Target, ribonuclease VapC: MNYLLDTNVVSELRKPARRADKAVRSWIAARAPADLYLSAITLLEIELGIARLSRRDGTQSDRLRSWLENDLLDVFNGRILPVDVPVARHAGRLHVPDPRPERDALIAATATAHHMTVVTRNAADFEPMQVSVTNPWL

Starting nanobody: QVQLQESGGGLVEAGGSLRLSCLGSGLYSYIYRTGWFRQAPGKEREFVASISFARGRTNYADSVKGRFTISRDNAKNTVYLQMSSLKPEDTAVYYCAGKHLLPDIVWGQGTQVTVSS

Co-folded model of the target and the binder:
């Protein structure tokens, strides 16, 4: 089973064991790293978060940058999925009949295209888009 | 469980060379970066070198740049530290360390390197 991790799961992965949610850590520990994927949209959201943080806490922003460059990109090397033509086309269709948050639609479409389960704290946000979803906090 | 086992330590004269090996076993596929740290008596454990599993990106402490080379053989689950131009101040217990997806560090048992003048 292949899993597409949302940004909130990735943020939890960065935390040391004492600070991280135990259920999330246990869920991740039970999976082979080769089954875990990111969307390029998740990378976009991480970059955005680092940029926003730099305006109010440059030291923490530098720590997140270092973690991204020296850890995350190595861990998920070869497993960060692009928004390609099939994904873009499916994501566009997800906005009818009801508009969806743009980034969530792109993540859901990525999961559909690759037959993956979306892993997120916000499972309710993905359920209307008819993708397999799991919330490791529960 | 991930286990790391160092080998290749010993006594060597100043200016000499040694090659340390770190063999990974168990759930070693969960390790994305392996490296070497060292600890001299009465001092804190310090970073020496690291190499990433997927991209082969290397980092070195300033004190060892140009003298030590880290490399890997992924087929053998082994990381090497080639130490050249050894100095008495390189005397320490050398530990292999692995960093896995959860940001914990797995440590080996250590191997003694002693550089005599």
């Amino acid at each position: 089973m292949n899993y597409l991790l949302d940004t909130n799961v990735v943020s939890e992965l960065r935390k040391p064991a004492r600070r991280a949610d135990k259920a999330v850590r246990s869920w991740i520990a039970a999976r082979a790293p080769a089954d875990l994927y990111l969307s390029a949209i998740t990378l976009l959201e991480i970059e955005l978060g680092i940029a926003r943080l730099s305006r109010r806490d440059g030291t923490q922003s530098d720590r997140l940058r270092s973690w991204l460059e020296n850890d995350l990109l190595d861990v998920f090397n070869g497993r960060i999925l692009p928004v390609d033509v099939p994904v873009a086309r499916h994501a566009g269709r997800l906005h009818v009949p009801d508009p969806r948050p743009e980034r969530d639609a792109l993540i859901a479409a990525t999961a559909t295209a690759h037959h993956m389960t979306v892993v997120t704290r916000n499972a309710a946000d993905f359920e209307p888009m008819q993708v397999s979803v799991t919330n490791p906090w529960l | 469980q991930v286990q790391l086992q160092e080998s290749g330590g010993g006594l060597v004269e100043a200016g000499g060379s040694l090659r340390l090996s770190c063999l990974g076993s168990g759930l070693y596929s969960y390790i994305y970066r392996t490296g070497w740290f060292r600890q001299a008596p009465g001092k804190e454990r310090e970073f020496v070198a690291s190499i990433s599993f997927a991209r082969g990106r290397t980092n070195y402490a300033d004190s060892v740049k140009g003298r030590f080379t880290i490399s890997r053989d992924n087929a053998k689950n082994t990381v090497y530290l080639q130490m050249s131009s050894l100095k008495p101040e390189d005397t320490a217990v050398y530990y292999c360390a692995g960093k896995h997806l959860l940001p914990d560090i797995v440590w080996g048992q250590g191997t003694q390197v002693t550089v005599s003048s």

The site is a largely helical surface of the target with an adjoining loop residue, N77. It offers a nonpolar patch at I28, A29, P33 and V75, with basic R25 on one side and acidic D71 and D74 on the other. In the starting binder, CDR1 reaches target P33, N70, D71 and V75, CDR2 lies around D74, and CDR3 spans the stretch from R25 to D71.

Residues are numbered sequentially along each chain, without an antibody numbering scheme. All structures and binding outcomes here are computed estimates, and none has been measured. Each mutant is built from the running best and compared with it.

## Mutant 1: R55G/L102I

Binder R55, in CDR2, forms a salt bridge with target D74, hydrogen bonds to the E69 backbone and touches L73 and N77. Binder L102, in CDR3, rests against target R25, I28 and A29.

The pair is predicted to be severely damaging, and the starting design stays. No reliable bound structure emerges. Glycine removes a whole side chain and may loosen CDR2, while isoleucine branches closer to the backbone than leucine and may fit the helix poorly. Either could be responsible.

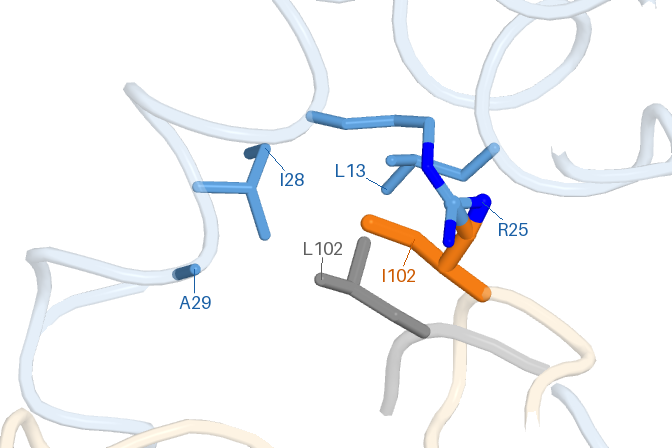
The L102I swap near target L13, R25, I28 and A29, with the old side chain gray, the new one orange and target residues blue. These views use one predicted model apiece and draw its polar contacts as dashes; the text goes by what most predictions agree on, which may be fewer bonds.

## Mutant 2: Y32F/S52Y

Binder Y32, in CDR1, hydrogen bonds to target D71 and lies against D71 and V75. Binder S52, in CDR2, hydrogen bonds to target D74.

Computed binding drops sharply, so neither swap is kept. The mutant cannot be placed on the target with confidence. Phenylalanine lacks the hydroxyl that can bond to an aspartate, and a tyrosine may be too large for the space serine occupies.

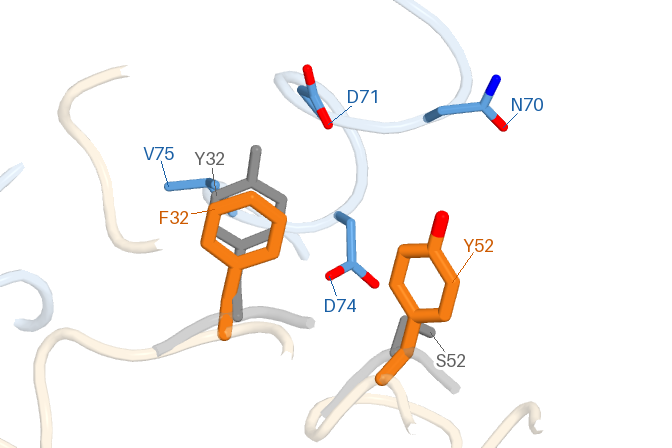
Y32F and S52Y beside target N70, D71, D74 and V75.

## Mutant 3: Y30H/D104M

Binder Y30, in CDR1, contacts target A32 and P33. Binder D104, in CDR3, makes a salt bridge with target R25.

This combination is predicted to be advantageous and becomes the running best. H30 still touches target P33 and adds a hydrogen bond to the R31 backbone, while M104 has no lasting contact. Binder P103 now meets target K15, and S52 loses its bond to D74. The new backbone bond may explain the gain, though the swaps are not separated. The D104 salt bridge appears dispensable.

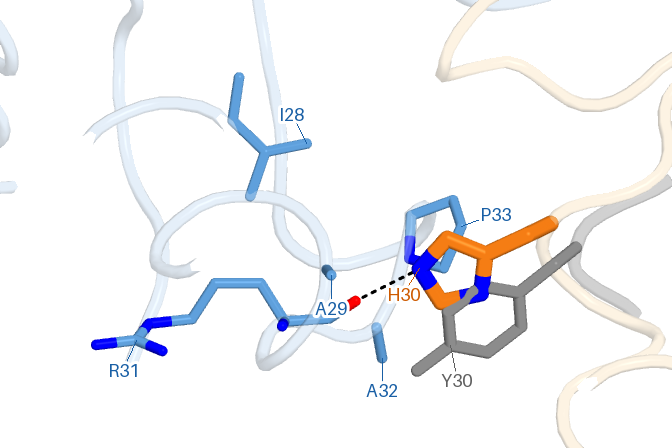
Y30H among target I28, A29, R31, A32 and P33.

## Mutant 4: L102H/P103F

Binder L102 covers target R25, I28 and A29, and its neighbor P103 touches target K15.

These swaps are expected to hurt badly and are dropped. H102 keeps target R25 and I28 but loses A29, while F103 reaches L13, R14, W67, D71 and V75. A wider spread of contacts need not mean a better fit: the large ring may disturb CDR3, and polar histidine may be a poor substitute for leucine.

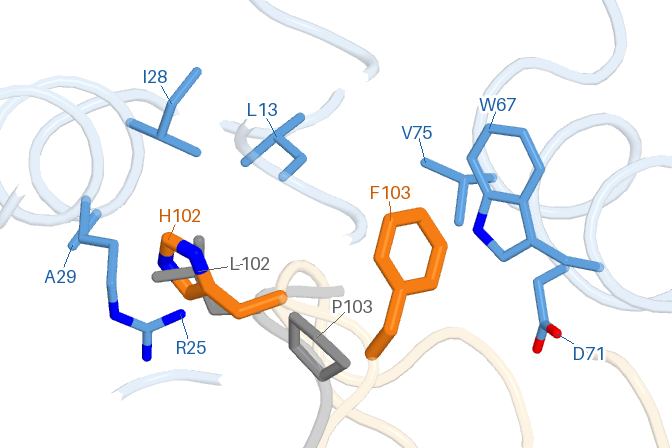
P103F and L102H with target L13, R25, I28, A29, W67, D71 and V75.

## Mutant 5: S52L/L102Q

Binder S52 now only grazes target D74, while L102 sits on R25, I28 and A29.

Computed binding goes down steeply, and the running best stands. L52 presses against target D74. Q102 hydrogen bonds to the R25 backbone but leaves A29. Binder L101 picks up target L13, and binder R33 loses a salt bridge with D71. Both swaps look chemically mismatched, putting a nonpolar group against a charge and an amide against a nonpolar patch.

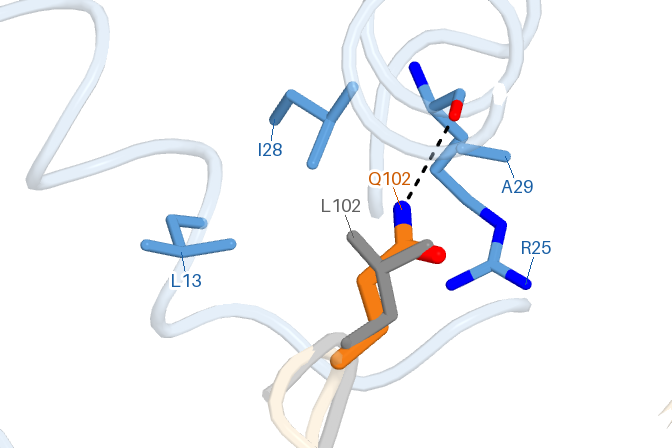
L102Q next to target L13, R25, I28 and A29.

## Mutant 6: R57I/L102R

Binder R57, in CDR2, brushes target E69 and N70. Binder L102 has its usual partners, target R25, I28 and A29.

The mutant is predicted to diminish binding greatly and is set aside. I57 just reaches target N70. R102 loses I28 and brings its positive charge close to target R25, a likely source of repulsion. Binder Y32 also loses its bond to D71. New hydrogen bonds to target D74, from binder S52 and the backbones of F53 and A54, apparently cannot compensate.

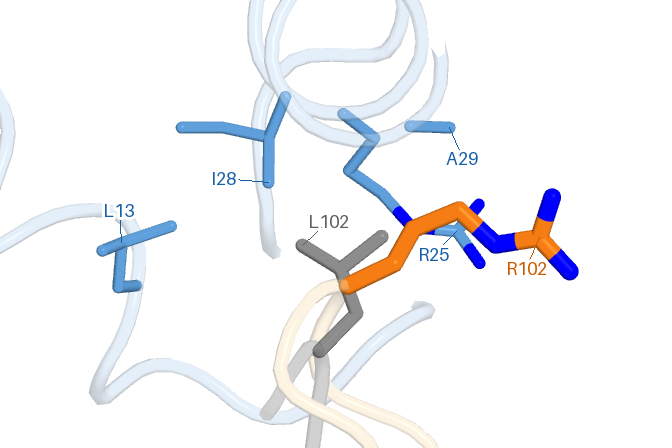
L102R near target L13, R25, I28 and A29.

## Mutant 7: L101I/P103G

In CDR3, binder L101 touches target P33 and V75, and P103 touches target K15.

The pair is predicted to boost binding, and both swaps are carried forward. I101 retains only target V75, and G103 makes no persistent contact. Between them, binder L102 gains a backbone hydrogen bond to target R25. Trading rigid proline for flexible glycine may let the loop settle into this position, although isoleucine could contribute too.

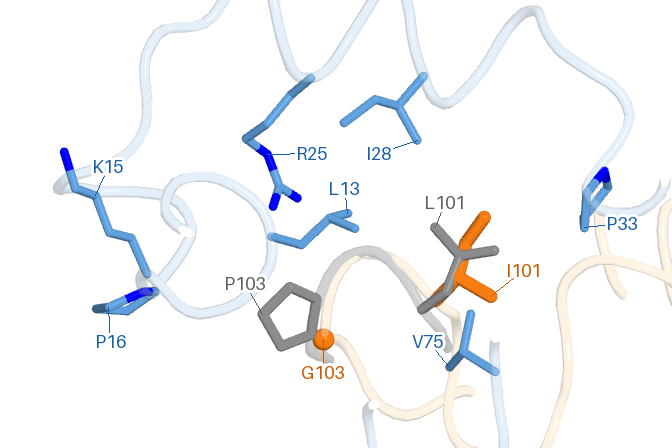
L101I and P103G with target L13, K15, P16, R25, I28, P33 and V75.

## Mutant 8: R57V/I101V

In the running best, binder R57 hydrogen bonds to target N70, and I101 rests on target V75.

Computed binding goes down, less dramatically than in earlier losses, and the swaps are discarded. V57 has no stable partner, while V101 still touches target V75. The lost hydrogen bond is one plausible cause, and the smaller nonpolar side chain at 101 is another.

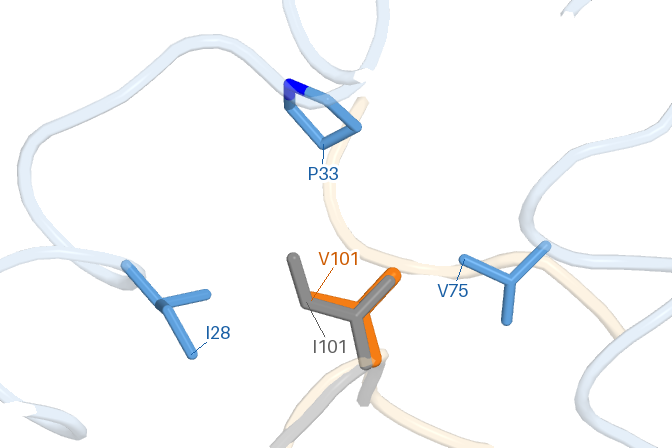
I101V beside target I28, P33 and V75.

## Mutant 9: H30F/S52T

Binder H30 now hydrogen bonds to the backbone of target A29 and R31 and touches P33. Binder S52 is in marginal contact with target D74.

These swaps are predicted to be tolerated, with about the same binding, and the running best is unchanged. F30 lies against target A29 and P33 without hydrogen bonds. T52 bonds to target D74, while binder A54 loses contact with it. Gains and losses may simply cancel.

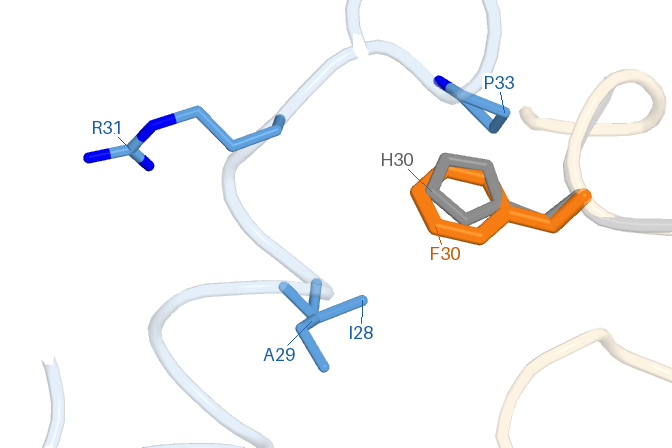
H30F among target I28, A29, R31 and P33.

## Mutant 10: T34V/R55K

Binder T34, in CDR1, has no regular contact with the target. Binder R55 bonds to the target E69 backbone and forms a salt bridge with D74.

The change is expected to help, making this the running best. V34 also stays clear of the target, and K55 only skims N77, so these contacts do not explain the gain. In this design binder R57 makes a salt bridge with target D74, perhaps taking over from R55. Valine might also support the loops from within the nanobody.

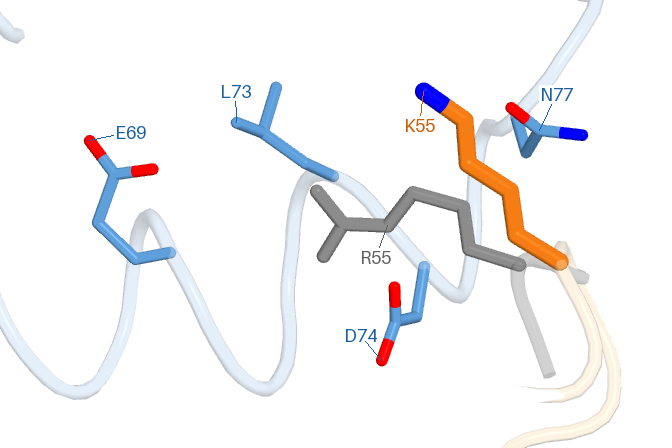
R55K near target E69, L73, D74 and N77.

## Mutant 11: Y32R/L102M

Binder Y32 bonds to target D71 and contacts V75. Binder L102 covers target R25, I28 and A29, with its backbone bonded to R25.

Predicted binding suffers heavily, and neither swap survives. No dependable complex is obtained. Arginine might seem a good partner for D71, but it gives up the ring that rests on V75. Flexible methionine may also fill leucine's place less well.

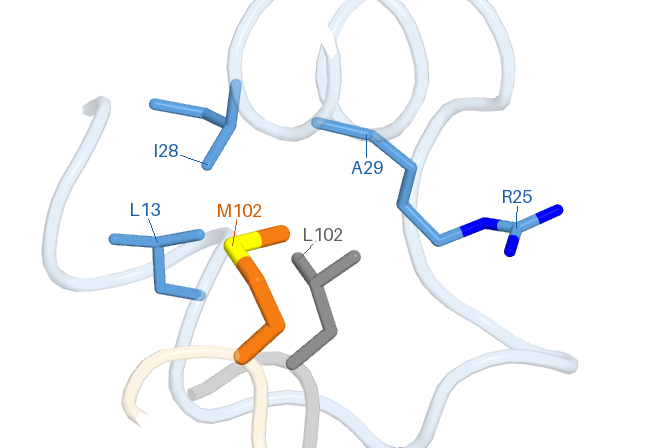
L102M with target L13, R25, I28 and A29.

## Mutant 12: Y32K/R57L

Binder Y32 again starts against target D71 and V75, and R57 holds its salt bridge with target D74.

The pair is predicted to be highly damaging and is rejected. The binding mode becomes uncertain. Lysine offers charge without tyrosine's flat surface, and leucine cannot pair with an aspartate, so the hold on both acids may weaken at once.

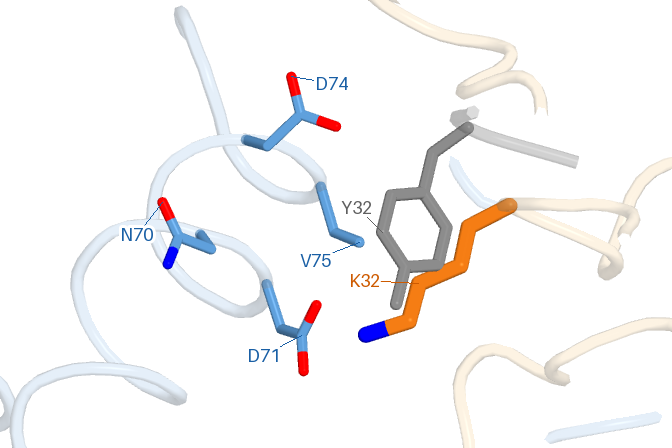
Y32K beside target N70, D71, D74 and V75.

## Mutant 13: S52L/L102R

Binder S52 sits at the edge of target D74, and L102 lies across target R25, I28 and A29.

Computed binding falls a long way, leaving the running best in place. There is no trustworthy structure to inspect. Each swap has appeared before in a losing pair, and the same inferences apply: nonpolar bulk beside D74 and like charge beside R25.

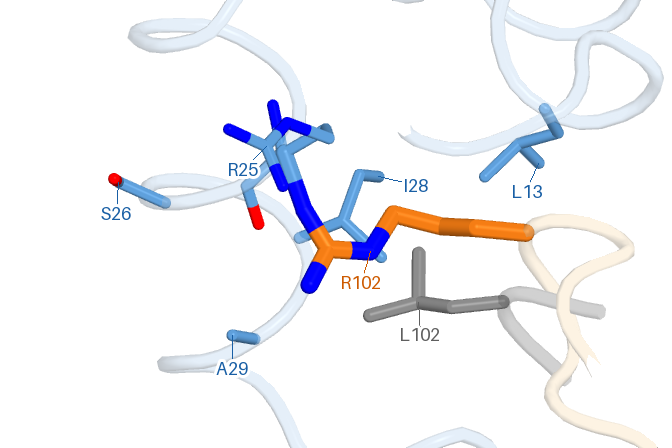
L102R among target L13, R25, S26, I28 and A29.

## Mutant 14: H30R/R57I

Binder H30 bonds to the backbone of target A29 and R31 and touches P33. Binder R57 pairs with target D74.

Together the swaps are expected to hurt greatly, and they are not adopted. R30 preserves the contacts histidine made, whereas I57 no longer engages the target. The missing salt bridge is the more visible explanation, though a cost from arginine at 30 cannot be excluded.

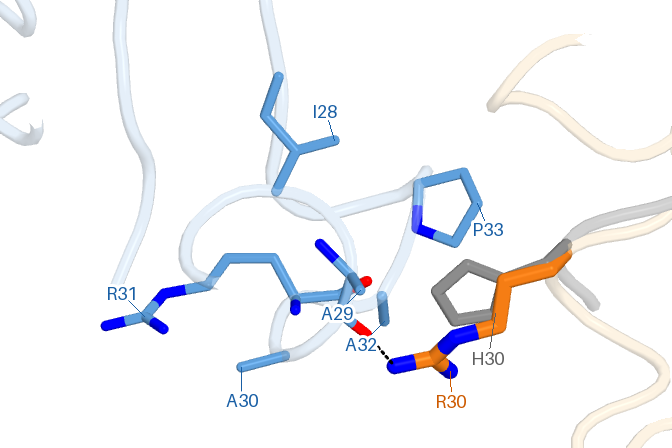
H30R with target I28, A29, A30, R31, A32 and P33.

## Mutant 15: Y32R/R33I

Binder Y32 contacts target D71 and V75. Next to it, binder R33 forms a salt bridge with D71 and bonds to the N70 backbone.

This mutant is predicted to diminish binding drastically and goes no further. It finds no convincing position on the target. Moving the positive charge one residue along probably fails to rebuild the arrangement around D71, and it sacrifices the aromatic ring.

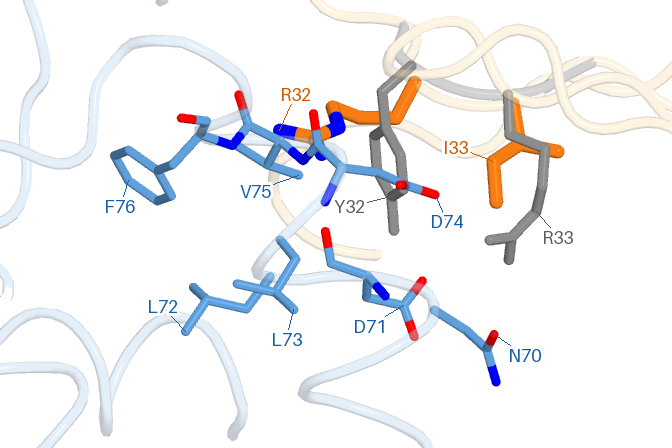
Y32R and R33I, laid onto the earlier design's pose, with target N70, D71, L72, L73, D74, V75 and F76.

## Mutant 16: H30Y/I101L

Both swaps restore starting residues. Binder H30 touches target P33 and bonds to the A29 and R31 backbone, while I101 touches target V75.

Computed binding goes down by a wide margin, so H30 and I101 stay. Y30 keeps the same interactions, and L101 touches target P33 as well as V75. The contacts do not account for the loss. At least one of the two replaced residues seems to matter, perhaps through finer shape matching.

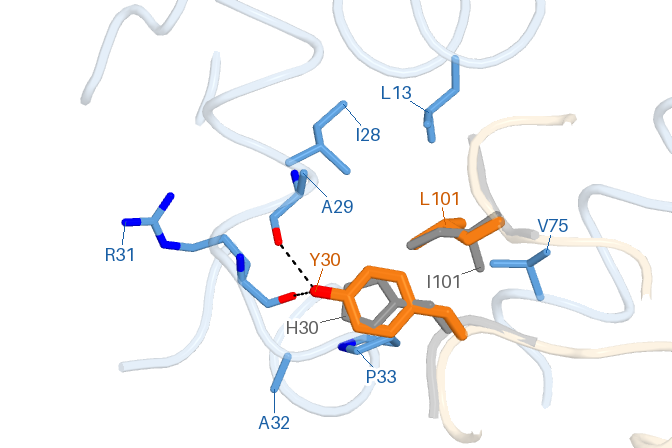
H30Y and I101L with target L13, I28, A29, R31, A32, P33 and V75.

## Mutant 17: Y32M/K99Y

Binder Y32 bonds to target D71 and rests on V75. Binder K99, in CDR3, began with a salt bridge to D71 but now only grazes it.

The swaps are predicted to be very damaging and are not retained. The complex cannot be modelled reliably. Methionine supplies neither ring nor hydroxyl, and tyrosine at 99 removes a positive charge near the acid and may crowd it.

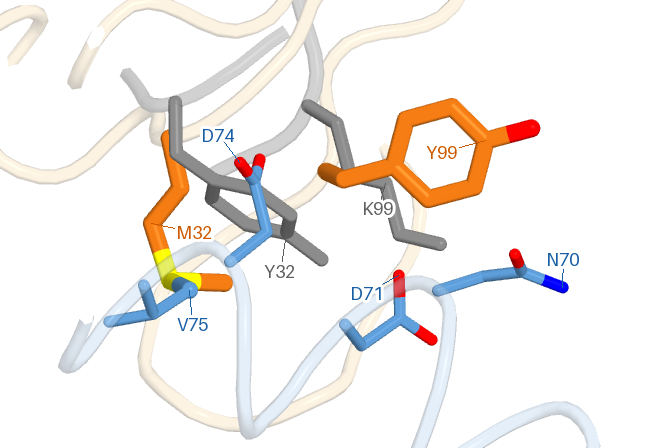
Y32M and K99Y beside target N70, D71, D74 and V75.

## What the target wants

The overall best is mutant 10, which carries Y30H/T34V/R55K/L101I/P103G/D104M. Its interface is modelled with confidence, and its predicted binding is far better than that of the start.

Final nanobody: QVQLQESGGGLVEAGGSLRLSCLGSGLYSHIYRVGWFRQAPGKEREFVASISFAKGRTNYADSVKGRFTISRDNAKNTVYLQMSSLKPEDTAVYYCAGKHILGMIVWGQGTQVTVSS

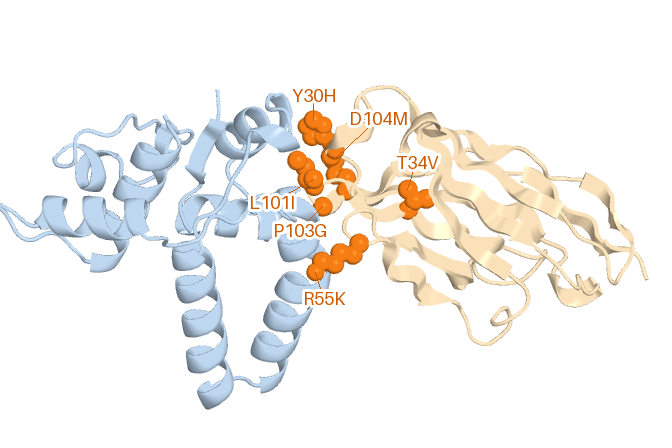
The whole final complex, with the target pale blue, the binder pale orange and side chains that differ from the start as orange spheres.

Because swaps always come in pairs, preferences at single positions remain inferences. On the acidic side, the predictions favor binder Y32, which bonds to target D71 while covering V75, and binder R33, which engages D71 and the N70 backbone. They favor arginine at 57 to pair with target D74, with small A54 against D74 and N77 and a small hydroxyl side chain at 52.

On the nonpolar side, they favor leucine at binder 102 across target R25, I28 and A29, isoleucine at 101 on V75, and glycine at 103, which may help the loop reach R25. Histidine at 30 suits target P33 and the nearby backbone, although phenylalanine is tolerated alongside S52T. The original salt bridges from binder 55 and 104 appear unnecessary.

The predictions argue against replacing Y32 or L102, since every mutant that does so fares far worse, even with similar side chains. They also disfavor bulk at binder 52, nonpolar residues at 57, and positive charge at 102 beside target R25.